Client: What surface does this nanobody cover on its target, an Hpt domain-containing protein from Arthrobacter?

Target sequence: MAANKRPPLVTWSVLRRLEDEFDDPAPARSFVRDFIAYWDDRYLRLVHTVEGGDAAASLDALLSVRITATMIGATRLARLTADLESTLKRGDLGAVAEGLPEMKDCAAATIRELTRKYVNTER

Starting nanobody: QVQLVESGGGLVQAGGSLRLSCAASGINIGFFFMAWYRQDPGKQRALVARIFDSDLTYYDDSVKGRFTISRDNAKNTVHLQMNSLKPEDTAVYYCNAQDLLTEEHYWGQGTQVTVSS

The predicted pose of the binder on its target:
């Protein structure tokens, strides 16, 4: 297990496989645009559930982020989110709260890379 | 426009089985949590089972081991195999799709399941 290796912000082969599922890249590109567009609202909702002590709602929000990050190849964000899920399942909501700024920064970097290298390219 | 159409409901004796189906159009179910809910008269809809993929499923405790949710992305369909049915499983069953990003829910019209004792 390569615990010391940080995954890339985007694993592009994953995103290409998502495109290939549809024979047409339009559904995958639309999903990435929506991921970017809804991110701020999703993050704020996660923060709200964590600060409010709602562990069940927090776990649902983390699961949603991990699933969607995994689908688009946002591998670093997916790993950080999975780590927060594990922390929450151990009952440590305070440690989850402490990890949210790093998750936010990772998502911002991921979104910048997706915007520059995927959304703004031709096609 | 999103449409979810349930089928497979009906009357069955206790201990019997039914297989519910949900055909989706207007969405690709690969981008959704798919679920079955049920509603007893005078009560709110309650989650029965939810699926994203074969490794990520949820079942209410009252149906665990008896019901199996599955999805077929190629056919854009979701199923609920209901075994060892009990009279308390009697309800209207609804197919539900929840957008992974917006969290918006889409609902079918429901199919009646009646389990006679």
């Amino acid at each position: 297990m390569a615990a010391n290796k940080r995954p890339p912000l985007v694993t592009w082969s994953v995103l290409r496989r998502l495109e290939d599922e549809f024979d047409d890249p339009a559904p995958a590109r639309s999903f990435v645009r929506d991921f970017i567009a809804y991110w701020d609202d999703r993050y704020l909702r996660l923060v709200h559930t964590v600060e409010g002590g709602d562990a069940a709602a927090s776990l649902d929000a983390l699961l949603s982020v991990r699933i969607t990050a995994t689908m688009i190849g946002a591998t670093r964000l997916a790993r950080l989110t999975a780590d927060l899920e594990s922390t929450l399942k151990r009952g440590d909501l305070g440690a989850v709260a402490e990890g949210l700024p790093e998750m936010k920064d990772c998502a911002a970097a991921t979104i910048r890379e997706l915007t520059r290298k995927y959304v703004n390219t031709e096609r | 426009q999103v449409q979810l159409v349930e089928s497979g409901g009906g009357l069955v004796q206790a201990g019997g089985s039914l297989r519910l189906s949900c055909a989706a159009s207007g969405i690709n179910i690969g981008f959704f949590f798919m679920a079955w809910y049920r509603q007893d008269p005078g009560k709110q809809r309650a989650l029965v089972a939810r699926i994203f993929d074969s490794d990520l499923t949820y079942y209410d405790d009252s149906v665990k081991g008896r019901f199996t949710i599955s999805r077929d992305n190629a056919k854009n369909t979701v199923h609920l195999q209901m075994n060892s049915l009990k009279p308390e499983d009697t309800a209207v069953y609804y197919c539900n799709a929840q957008d992974l990003l917006t969290e918006e829910h889409y609902w079918g019209q429901g199919t009646q399941v009646t389990v006679s004792s």

Consultant: A mostly helical face. The target's Phe22, Phe31, Ile67 and Met71 offer hydrophobic surface, with charged Asp34, Arg42 and Arg45 to one side. Numbering is sequential along each chain, without an antibody scheme. All structures and binding effects here are computed, and none is measured.

Client: The starting nanobody is our template. What about lysine in place of its Leu101, in CDR3?

Consultant: Predicted affinity falls sharply. Leucine rests against the target's Phe31, Asp34, Phe35, Arg42 and Thr68, while the lysine variant has no reliable pose. A charge probably suits this partly aromatic pocket poorly.

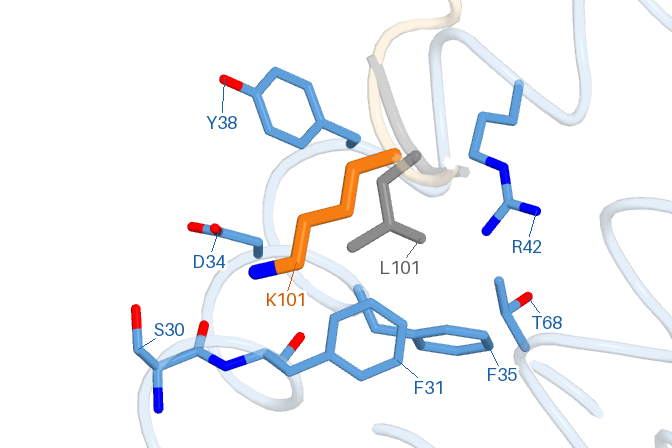
Lysine (orange) replacing Leu101 (gray), overlaid on the earlier pose near target Phe31, Asp34 and Phe35 (blue). These views use one predicted model apiece and draw its polar contacts as dashes; a bond that most other predictions lack is treated as absent in the text.

Client: And lysine in place of the binder's Glu103?

Consultant: It scores far below the template. Glutamate forms a salt bridge with the target's Arg45, which lysine would presumably repel, though the variant's placement is uncertain.

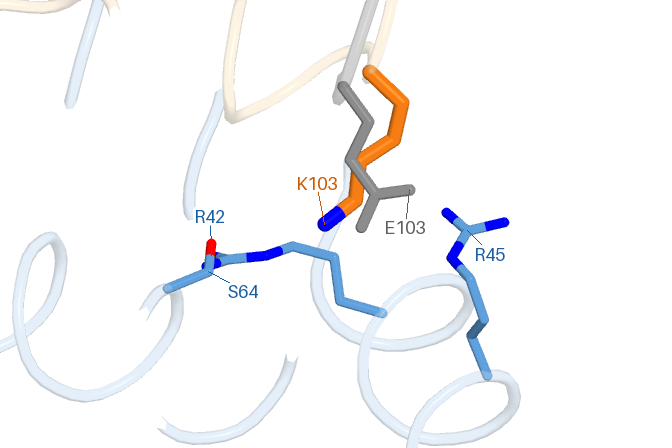
Lysine replacing Glu103, overlaid on the earlier pose near target Arg42 and Arg45.

Client: Arginine in place of the binder's Leu101?

Consultant: This badly underperforms in silico. Arginine makes a salt bridge to target Asp34, and both it and binder Glu103 form polar bonds with target Arg42. But leucine's packing against target Phe35 and Thr68 is lost, and the new bonds apparently cannot compensate.

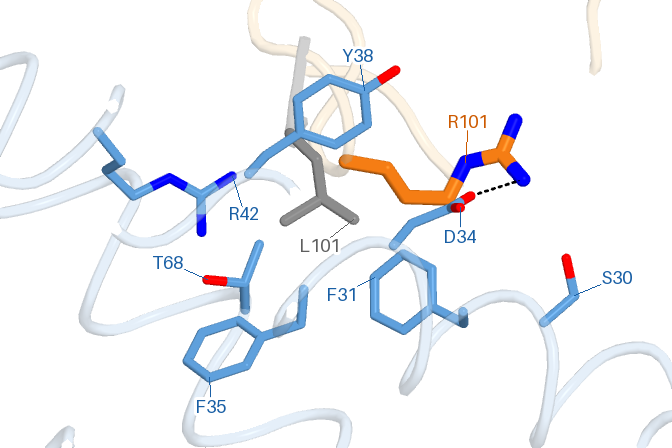
Arginine replacing Leu101, with target Asp34, Phe35, Arg42 and Thr68.

Client: Proline in place of the neighbouring Leu100?

Consultant: Predicted affinity falls steeply. Leucine touches the target's Thr68 and Met71, and its backbone hydrogen-bonds to target Ser64. Proline lacks an amide hydrogen and restricts the backbone, so it may disrupt that arrangement, but no dependable pose emerges.

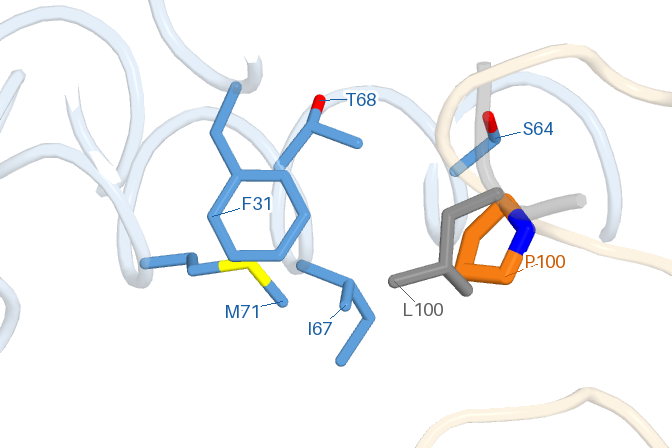
Proline replacing Leu100, with target Ser64, Thr68 and Met71.

Client: In CDR1, leucine in place of the binder's Phe31?

Consultant: The variant scores far lower. The ring nestles among the target's Phe22, Pro27, Phe31 and Met71. Leucine may be too small to span them, although its position cannot be established.

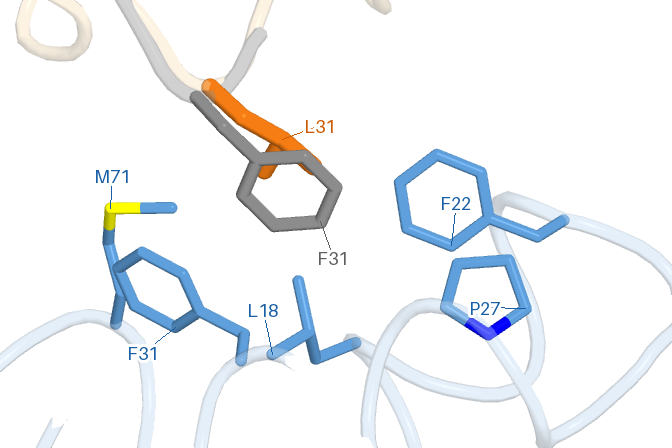
Leucine replacing binder Phe31, overlaid on the earlier pose near target Phe22, Phe31 and Met71.

Client: Tryptophan in place of the binder's Asn28?

Consultant: Predicted affinity rises, making this the new template. Asparagine touches only target Phe22, whereas tryptophan also reaches target Glu21. Its broad ring plausibly buries more surface, outweighing contacts lost elsewhere with target Pro27 and Met71.

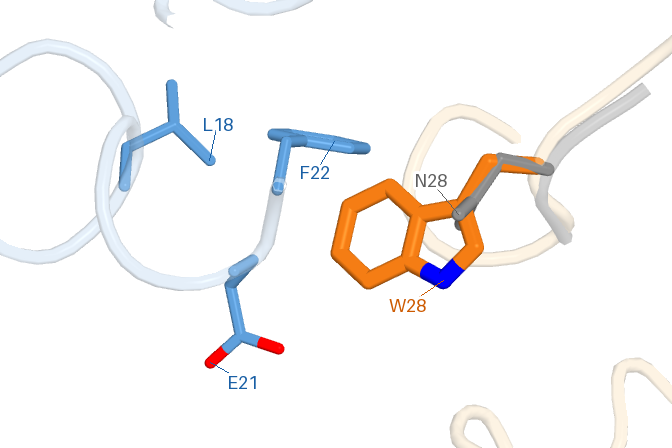
Tryptophan replacing Asn28, with target Glu21 and Phe22.

Client: With Trp28 present, what about leucine in place of the binder's Phe31?

Consultant: Again it scores far below the template. Leucine keeps the target's Phe31 and Met71 but loses Phe22, suggesting that the ring's reach matters.

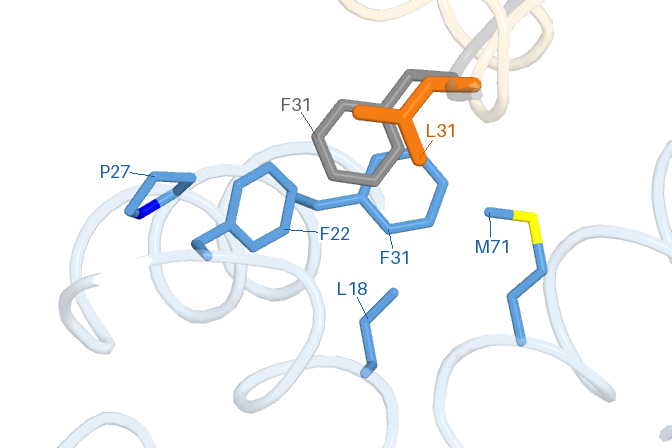
Leucine replacing binder Phe31, with target Phe22, Phe31 and Met71.

Client: Leucine in place of the binder's Trp28?

Consultant: It underperforms in silico, so tryptophan stays. Leucine retains target Phe22 and trades Glu21 for Pro27. Although binder Phe31 gains contacts, the larger aromatic group seems to cover this spot better.

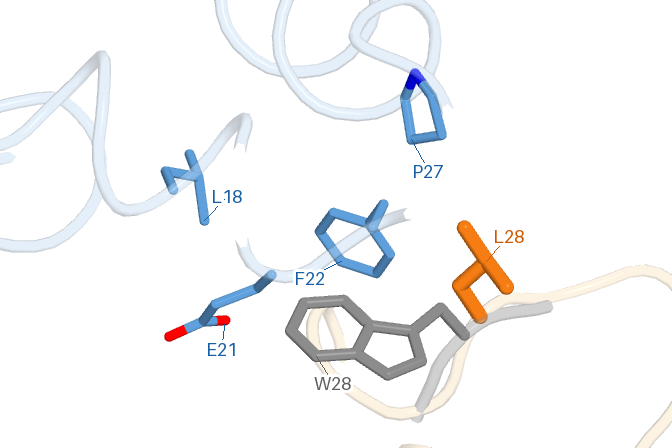
Leucine replacing Trp28, with target Glu21, Phe22 and Pro27.

Client: Glycine in place of the binder's Leu101?

Consultant: There is a large fall in predicted affinity. Glycine merely grazes the pocket that leucine fills, and binder Leu100 loses its hydrogen bond to target Ser64. With the lysine and arginine results, this suggests the pocket needs nonpolar bulk.

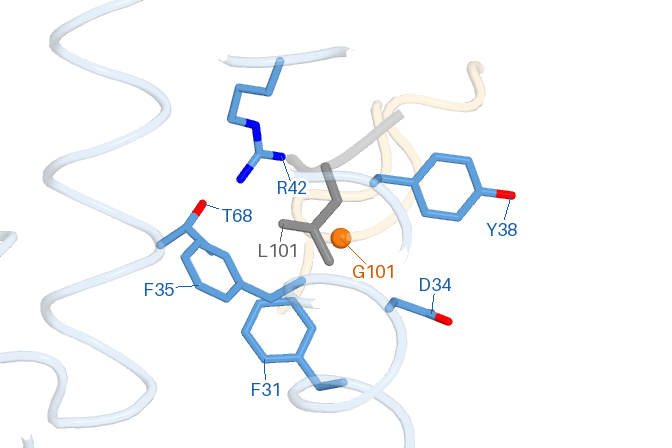
Glycine replacing Leu101, with target Phe31, Phe35 and Thr68.

Client: What about these binder changes together: phenylalanine in place of Leu56, glutamine in place of Leu100 and methionine in place of Leu101?

Consultant: The combination scores below the template. On the target, phenylalanine trades Leu63 for Arg66, glutamine adds hydrogen bonds to Arg42 and Ser64 but loses Ile67, and methionine keeps leucine's contacts while adding Tyr38. Lost hydrophobic packing may be the cost, but no single change can be blamed.

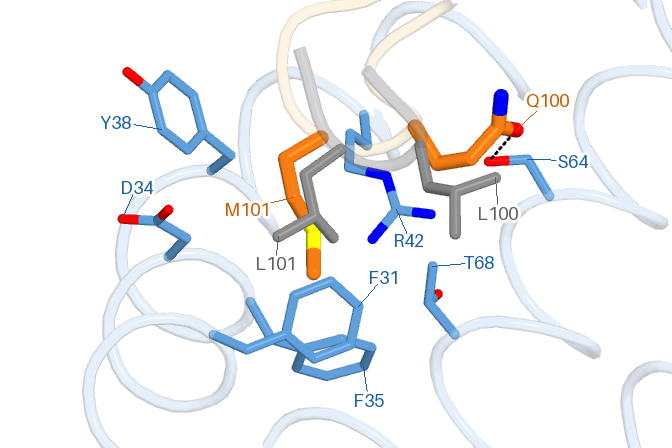
Methionine replacing Leu101 and glutamine replacing Leu100, with target Tyr38, Arg42 and Ser64.

Client: Isoleucine in place of the binder's Phe31, phenylalanine in place of Leu100 and alanine in place of Glu103?

Consultant: Predicted affinity falls a long way. On the target, isoleucine loses Phe22 and Met71, phenylalanine keeps Ile67 and Thr68 but lacks the backbone bond to Ser64, and alanine gives up the Arg45 salt bridge. Any of these losses could contribute.

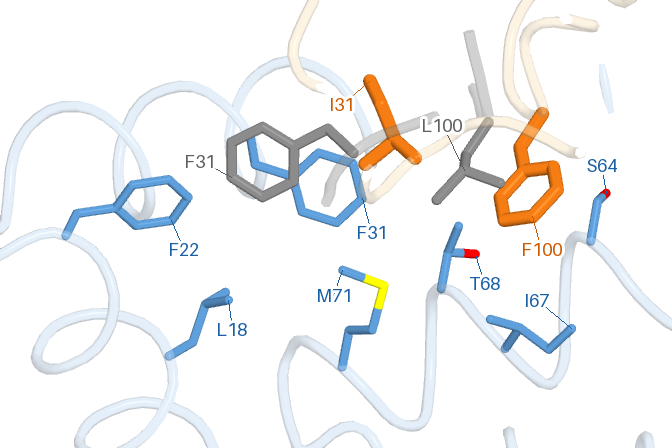
Phenylalanine replacing Leu100 and isoleucine replacing binder Phe31, with target Phe22, Ser64 and Met71.

Client: Leucine in place of the binder's Phe31, isoleucine in place of Phe33 and asparagine in place of Thr102?

Consultant: Together they heavily underperform in silico. Isoleucine loses phenylalanine's contact with target Ile67, while asparagine still meets target Tyr38. Leucine keeps the ring's partners here, including target Phe22, yet scores poorly as a lone change, so its problem may be closeness of fit as well as reach.

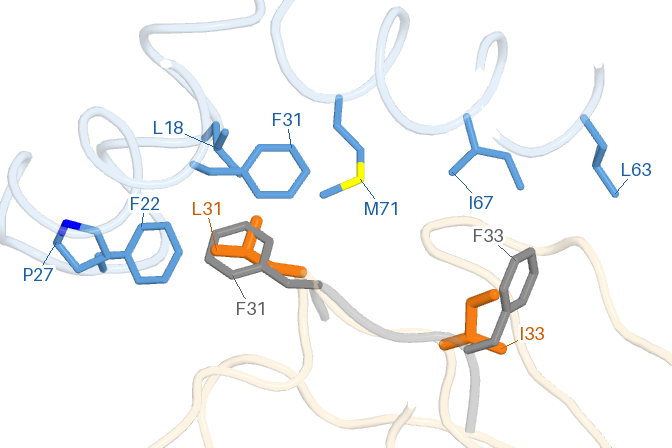
Leucine replacing binder Phe31 and isoleucine replacing Phe33, with target Phe22, Phe31 and Ile67.

Client: In CDR2, proline in place of the binder's Asp53?

Consultant: It scores well below the template. Aspartate has no lasting target contact, and proline gains one with Ile67. However, binder Phe52 loses target Met71, and binder Leu56 loses target Leu63 and Ile67. Proline probably reshapes the loop at its neighbours' expense.

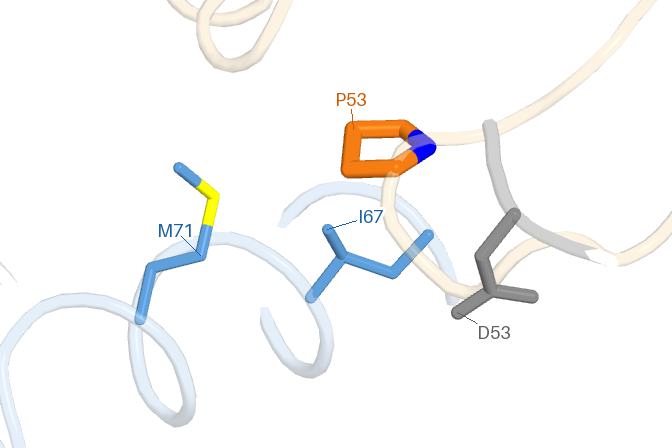
Proline replacing Asp53, with the old binder overlaid on the new pose, near target Ile67 and Met71.

Client: Phenylalanine in place of the binder's Thr102?

Consultant: Predicted affinity falls substantially. The ring keeps threonine's contact with target Tyr38 and adds Asp34, so the contacts alone do not explain it.

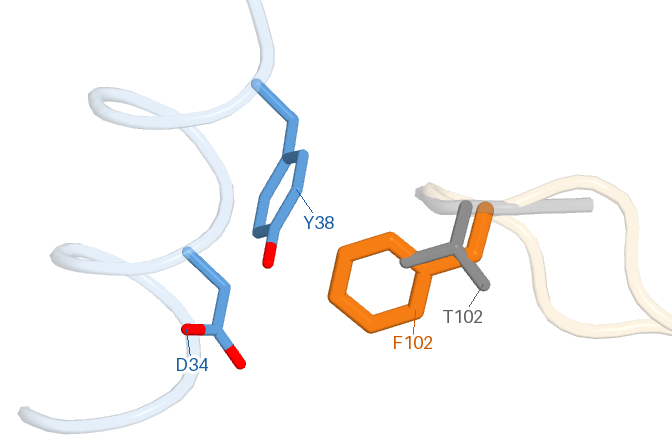
Phenylalanine replacing Thr102, with target Asp34 and Tyr38.

Client: And tryptophan in place of Thr102?

Consultant: That scores far lower too, and leaves the pose unresolved. Both aromatic results suggest limited room where threonine meets target Tyr38.

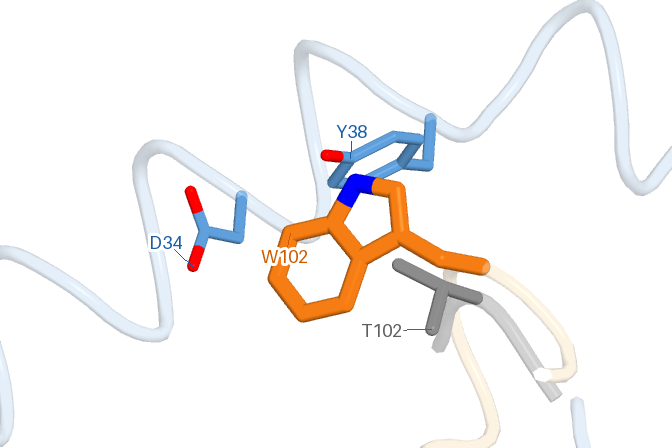
Tryptophan replacing Thr102, overlaid on the earlier pose near target Asp34 and Tyr38.

Client: Arginine in place of the binder's Gly30, leucine in place of Ser54 and serine in place of Thr102?

Consultant: This outperforms the template in silico, and all three changes carry forward. Glycine only brushes target Met71, whereas arginine lies against target Leu18, Glu21 and Phe22 and forms a salt bridge with Glu21. Binder Trp28 shifts from target Glu21 to Pro27, and binder Phe31 adds target Leu18 and Pro27. Position 54 stays clear of the target, and serine still meets target Tyr38. Arginine is a plausible contributor, but no variant isolates it.

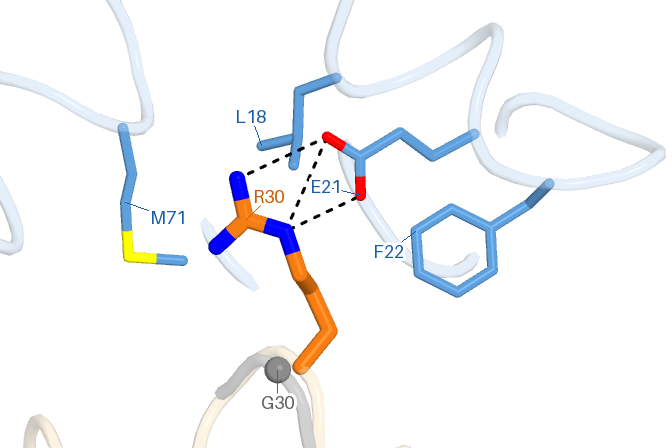
Arginine replacing Gly30, with target Leu18, Glu21, Phe22 and Met71.

Client: Which design is best overall?

Consultant: That one, with Trp28, Arg30, Leu54 and Ser102. It scores far above the start, with a confidently modelled interface.

Final nanobody: QVQLVESGGGLVQAGGSLRLSCAASGIWIRFFFMAWYRQDPGKQRALVARIFDLDLTYYDDSVKGRFTISRDNAKNTVHLQMNSLKPEDTAVYYCNAQDLLSEEHYWGQGTQVTVSS

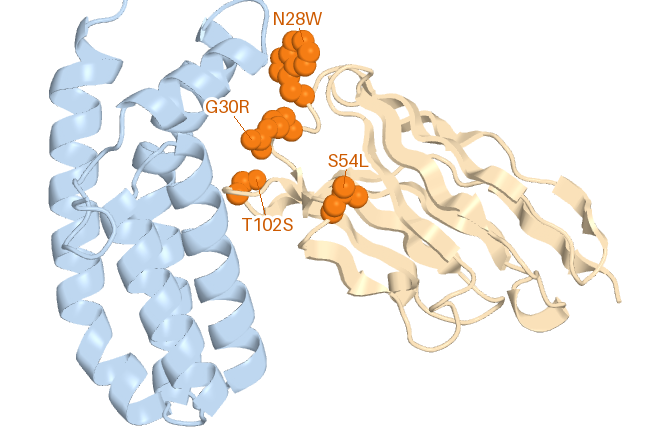
The final complex, target pale blue and binder pale orange, with side chains differing from the start as orange spheres.

Client: So what does this target want from a binder?

Consultant: The predictions favor aromatic rings at binder positions 28 and 31, covering the hydrophobic patch around target Phe22, and leucine at 101, filling the pocket by target Phe31 and Phe35. Binder Leu100 supplies packing and a backbone bond to target Ser64, while binder Phe33, Phe52 and Leu56 surround target Ile67. Arginine at binder position 30 appears to complement target Glu21, and a small side chain suits 102. Glutamate is preferred over lysine at 103, although its salt bridge is not among the final modelled contacts.

In the binder, the predictions argue against positive charge or glycine at 101, smaller aliphatic residues at 31, large rings at 102, and proline at 53 or 100.